Redesigning a minibinder against acyl carrier protein

The binder covered a largely helical surface of acyl carrier protein, along with adjoining loop residues. Acidic side chains were spread along this surface, around an exposed isoleucine and leucine, with a histidine near one end. The 67-residue minibinder faced it with two helices.

Target sequence: MRQTESIDETVDEIVAESLAVTKRSFDDDSNLEAEPLAIESIDVLDIAQALDAELDVHASANDLESLDTVGDLKDFVDAKYDGK

Starting binder sequence: SEKEKIIKKMIRVLEQLEKNADYLESLVEKAKENPGDEEIKEKISNNTNYTIALLEIFKELVEELLQ

Folding the sequences together gives this model.
């Protein structure tokens, strides 16, 4: 529980930095491919690297490209982190 | 223009390649210090794959630029 809140905040920071948006511009229901996020393959790789470096969460580009929303990304990250 | 957008993406990929190379260098140094650490090896493998994917994107952008 404590760790999940910290992890979710870190994911928000990673998304905001990689996509060059403010955290106020999205929430868990925001679609990754729609504006303002508008994720591209370059961004997917930047996010994957950040997850690996900051959270020790190992994700392929394919894993991340299958996700629809920021909330889906958080669920993916939480599942991987708990399984460590 | 379309060409300008391609060039901007190519520059972004090069910047990301530089960042990833720096991270990989740090991981290799840690691997030398910790030769049995499987987590470090997995990070090297994953980030090598990210680097390969970035180069594939760069190649596609070059092909688009030269059309």

All structures and binding effects described here were inferred by computation, not observed in experiments.

1. The N47Q edit lengthened the binder's Asn47, a helix 2 residue that hydrogen-bonded to the target's Asp52. Binding was modelled for the variant, and the result was a loss relative to the starting design. Gln47 only grazed the target's Gln49 and Asp52, suggesting that the extra methylene carried the amide out of bonding position. The binder's Tyr50 gained a hydrogen bond to the target backbone at Ala48, apparently too little compensation. Asn47 stayed.

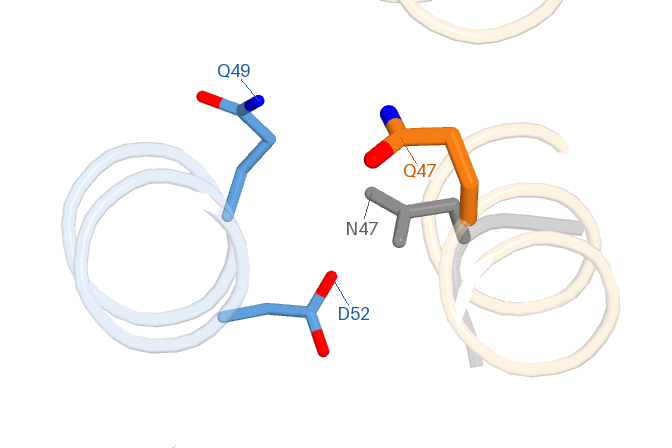
N47Q is shown near the target's Gln49 and Asp52, with the old side chain gray, the new one orange and target residues blue. Here and below, any dashes link polar atoms that lie close in one sampled model; only those that persist from model to model count as bonds in the text.

2. L54F put an aromatic ring in place of the binder's Leu54, which rested against the target's Leu45 from helix 2. Predicted binding seemed weaker than for the starting design. Phe54 reached both Ile42 and Leu45 of the target, but the binder's Gln16 lost its hydrogen bond to the Ile42 backbone, and the salt bridge to the target's Asp46 passed from binder Lys19 to Arg12. The larger ring may have disturbed the seating of helix 1, and the edit was dropped.

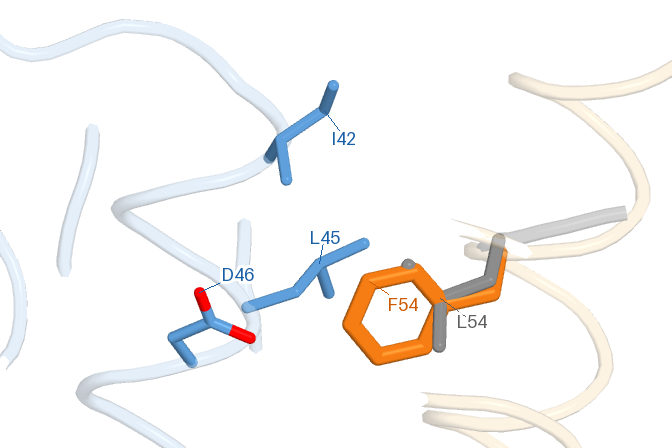
L54F is shown with the target's Ile42, Leu45 and Asp46.

3. E39H replaced the binder's Glu39 in helix 2, which hydrogen-bonded to the target's His58 and lay near the like charge of its Asp56. Per the model, the edit probably boosted affinity. His39 lay against Asp56 and hydrogen-bonded to it, while the binder's Tyr23 gained a hydrogen bond to the target's Asp52. Exchanging repulsion between two carboxylates for a polar partnership was the likely benefit. E39H was carried forward.

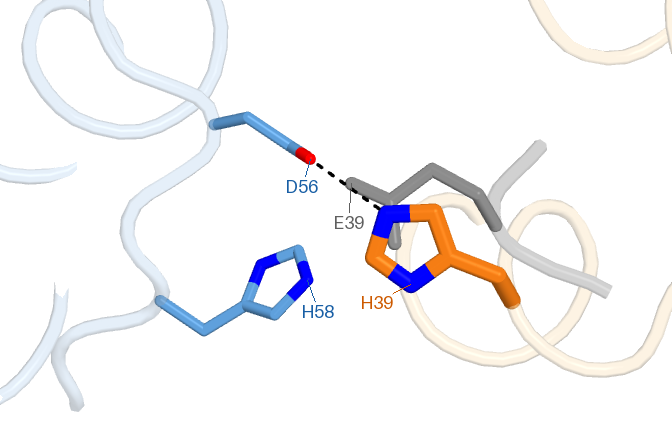
E39H is shown with the target's Asp56 and His58.

4. N46F changed the binder's Asn46, in helix 2, whose amide hydrogen-bonded to the target's His58. When binding was computed, the result was a large loss relative to the best design so far. Phe46 still touched His58, but its ring could not supply that hydrogen bond and may have been too bulky for the site. Asn46 was retained.

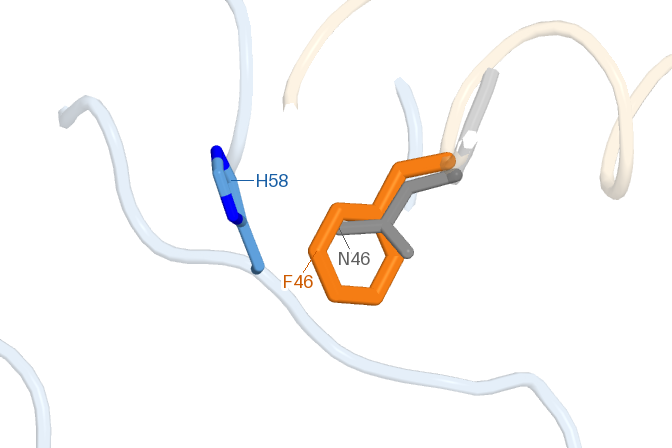
N46F is shown with the target's His58.

5. E33K reversed the charge of the binder's Glu33, a helix 1 residue with no lasting target contact. Predicted binding strength seemed about level with the best design so far. Lys33 found no partner either, and was presumably too distant for the target's negative charge to matter much. The edit was not kept.

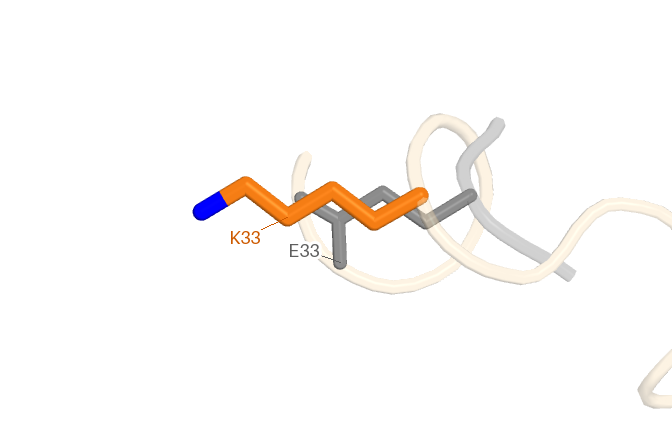
E33K is shown with no target residue close enough to draw.

6. Q16G removed the side chain of the binder's Gln16 in helix 1, which hydrogen-bonded to the target backbone at Ile42 and touched its Asp46. Per the model, this probably left affinity about unchanged. Gly16 made no persistent contact, so the glutamine seemed to have contributed little overall, perhaps because its hydrogen bond barely repaid the cost of shedding water. The edit was not adopted.

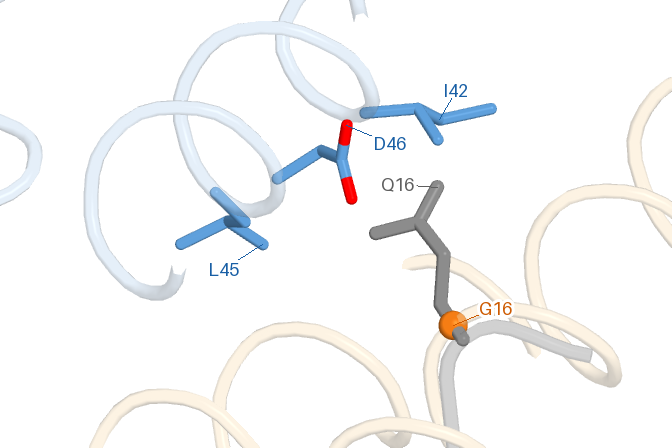
Q16G is shown with the target's Ile42, Leu45 and Asp46.

7. N46R placed a long, positive side chain at the binder's Asn46, the hydrogen-bond partner of the target's His58. Modelled binding showed a loss relative to the best design so far. Arg46 lay against His58 and formed a salt bridge with the target's Asp52, but the hydrogen bond to His58 was gone, as was the one from the binder's Tyr23 to Asp52. The new charge pair apparently cost more than it returned, and Asn46 remained.

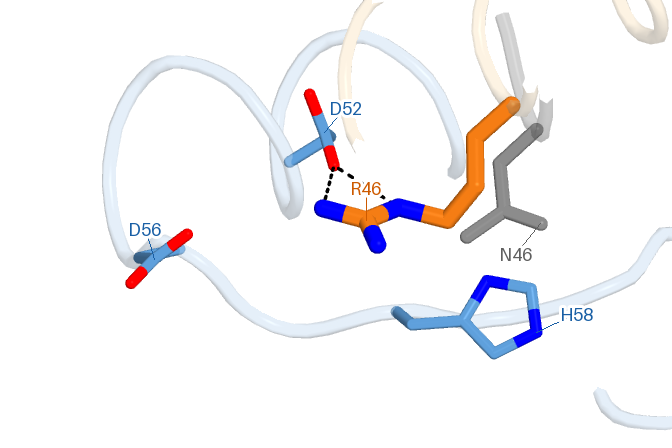
N46R is shown with the target's Asp52, Asp56 and His58.

8. K9R exchanged one basic residue for another at the binder's Lys9, in helix 1, which formed a salt bridge with the target's Glu40. Computed binding strength appeared similar to that of the best design so far. Arg9 preserved the bridge and also touched the target's Ile42, suggesting that charge mattered more here than shape. Lys9 was left in place.

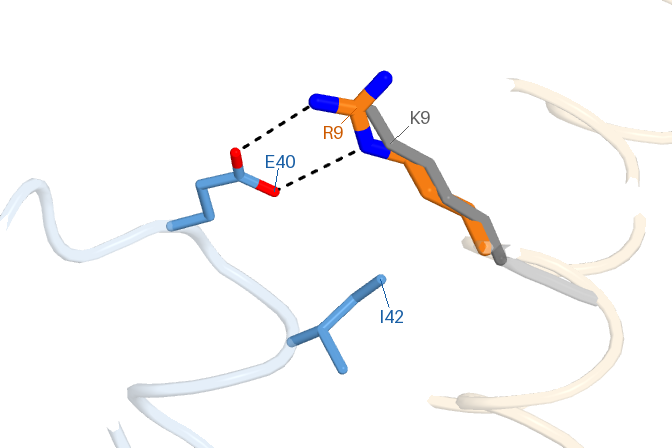
K9R is shown with the target's Glu40 and Ile42.

9. T51Y enlarged the binder's Thr51, a helix 2 residue without a stable target contact. According to the model, the edit probably raised affinity. Tyr51 made no stable contact either, so the interface contacts did not explain the gain. An effect within the binder was conceivable, since beta-branched threonine tends to suit helices poorly. T51Y was carried forward alongside E39H.

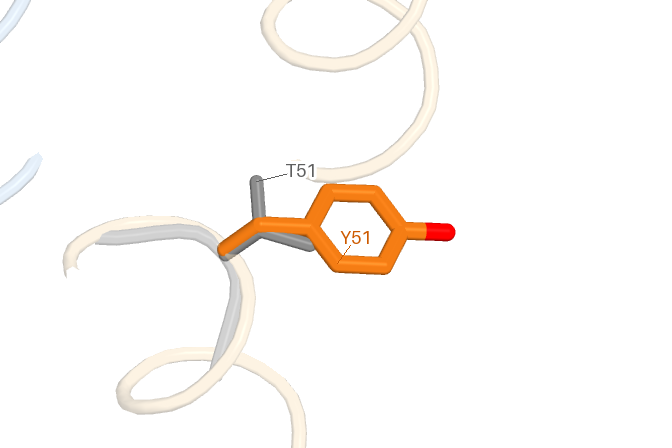
T51Y is shown with no target residue near enough to appear.

10. K43E reversed the charge of the binder's Lys43 in helix 2, which formed salt bridges with the target's Asp52 and Asp56 and hydrogen-bonded to the Asp52 backbone. The binding prediction came out as a large loss against the best design so far. Glu43 now faced both aspartates with a like charge. The binder's Tyr23 also lost its hold on the target's Gln49 and Asp52, and binder His39 no longer nestled against Asp56. Repulsion had probably loosened this whole end of the interface. Lys43 stayed.

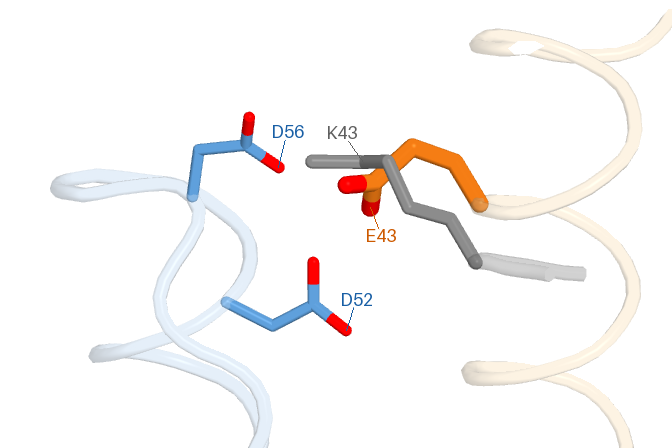
K43E is shown with the target's Asp52 and Asp56.

11. A53D introduced a carboxylate at the binder's Ala53, which touched the target's Leu45 from helix 2. Expected binding strength was roughly level with the best design so far. The new aspartate still touched Leu45, and its charge may have been tolerated because no target carboxylate sat directly against it. The edit was not kept.

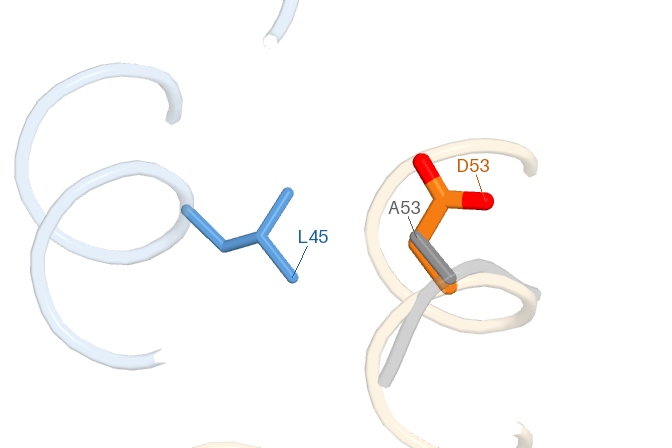
A53D is shown with the target's Leu45.

12. N46T put a short, branched residue at the binder's Asn46, which both touched and hydrogen-bonded to the target's His58. Per the model, it probably lowered affinity. Thr46 scarcely reached His58, and the binder's Tyr50 lost its own hydrogen bond and close contact with that histidine. Like phenylalanine and arginine, threonine failed to reproduce the asparagine's hydrogen bond, a plausible common cause of the losses. Asn46 was retained.

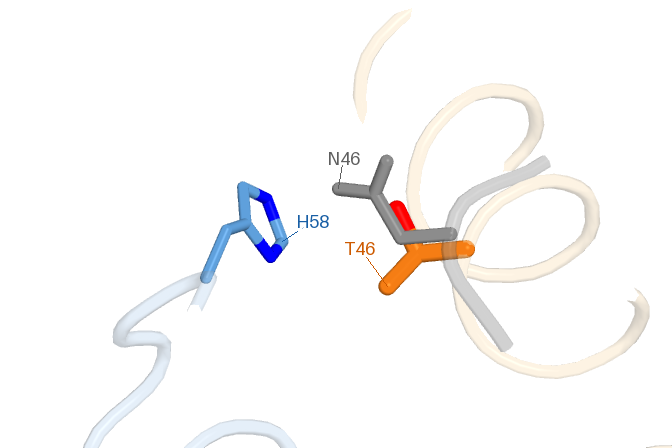
N46T is shown with the target's His58.

13. Y23F removed the hydroxyl from the binder's Tyr23 in helix 1, which lay against the target's Gln49 and Ala53 and hydrogen-bonded to its Asp52. Binding was modelled, and the result was near parity with the best design so far. Phe23 kept only the contact with the target's Ala53, implying that the hydroxyl's bond added little net benefit. Tyr23 remained.

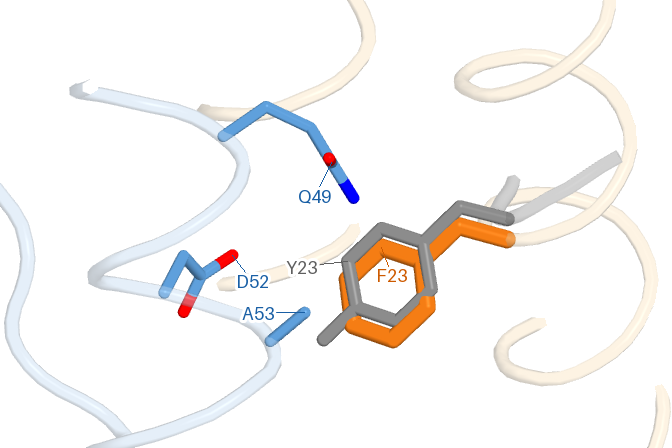
Y23F is shown with the target's Gln49, Asp52 and Ala53.

14. Q16L placed a hydrophobic side chain at the binder's Gln16, which hydrogen-bonded to the target backbone at Ile42. Predicted binding seemed stronger than for the best design so far. Leu16 settled against the target's Asp46, and the binder's Arg12 gained a salt bridge to that aspartate and a hydrogen bond to the target backbone at Ser18, although binder Tyr50 drew away from the target's His58. Glycine had suggested that the amide was dispensable; leucine probably added a close fit and helped position Arg12, one helical turn away. Q16L was carried forward.

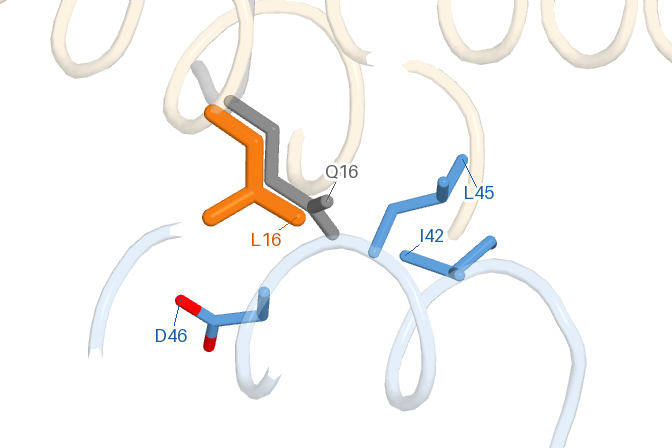
Q16L is shown with the target's Ile42, Leu45 and Asp46.

15. H39K put a full positive charge at the binder's His39, which lay against the target's Asp56 and hydrogen-bonded to it. The model indicated that affinity probably fell. Lys39 formed a salt bridge with Asp56 but lacked the ring's close contact. With histidine favored over both glutamate and lysine, fit seemed to matter here in addition to charge. His39 stayed.

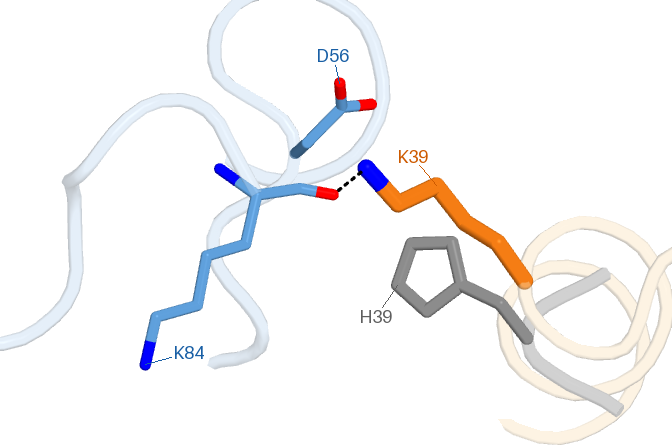
H39K is shown with the target's Asp56 and Lys84.

16. Y23F was tried again, now with Leu16 in the binder, while Tyr23 still touched the target's Gln49 and Ala53 and hydrogen-bonded to its Asp52. Computed binding came out about even with the best design so far. Phe23 again retained only the contact with the target's Ala53, supporting the inference that the hydroxyl was optional. The edit was not adopted.

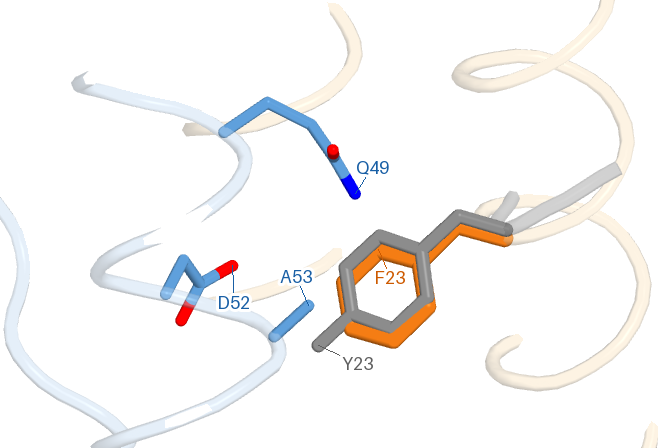
Y23F is shown beside the target's Gln49, Asp52 and Ala53.

17. L16K introduced a positive charge at the binder's Leu16, which rested against the target's Asp46. Predicted binding strength seemed far lower than for the best design so far. Lys16 touched the target's Ile42 and Asp46 and formed a salt bridge with the latter, and binder Lys43 gained contact with the target's Asp52. However, the binder's Lys9 and Arg12 both lost their fit against Ile42, and Arg12 lost its bridge to Asp46. Since even glycine had been tolerated here, lysine probably did harm by competing with its neighbors for their partners. Leu16 was kept.

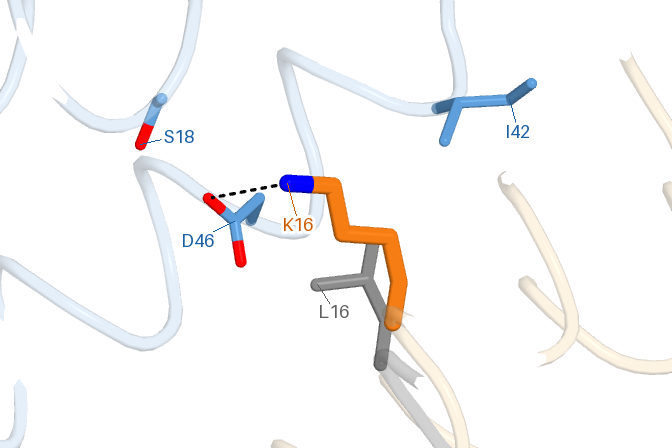
L16K is shown with the target's Ser18, Ile42 and Asp46.

The best design overall was Q16L+E39H+T51Y. It was predicted to bind far better than the starting design, and its interface was modelled with confidence.

Final binder sequence: SEKEKIIKKMIRVLELLEKNADYLESLVEKAKENPGDEHIKEKISNNTNYYIALLEIFKELVEELLQ

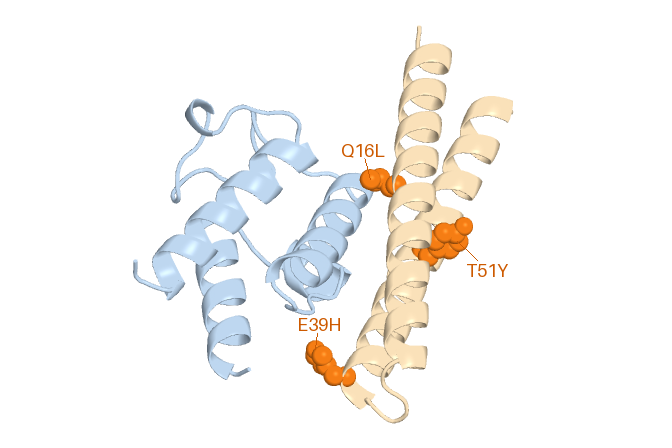
The whole final complex is shown with the target pale blue, the binder pale orange and the Q16L+E39H+T51Y side chains as orange spheres.

Taken together, the predictions favored a binder that met the target's carboxylates with well-placed positive or hydrogen-bonding groups. Around the target's Asp52, Asp56 and His58, this meant a positive residue at binder position 43, histidine at 39, and the short amide of asparagine at 46 and 47. At the other end, it meant lysine or arginine at binder position 9 for the target's Glu40, and leucine at 16, with Arg12 free to reach the target's Asp43 and Asp46. The binder's Val13, Ala53, Leu54 and Ile57 covered the target's Ile42 and Leu45, with leucine preferred to phenylalanine at 54. Either tyrosine or phenylalanine served at binder position 23, and tyrosine was favored at 51 for reasons the contacts left open.

The predictions disfavored acidic side chains facing the target's Asp52 and Asp56, and replacements that broke the hydrogen bonds of the two asparagines. They also disfavored adding positive charge merely because the target was acidic: new salt bridges from binder positions 16, 39 and 46 each came with lost contacts and weaker predicted binding.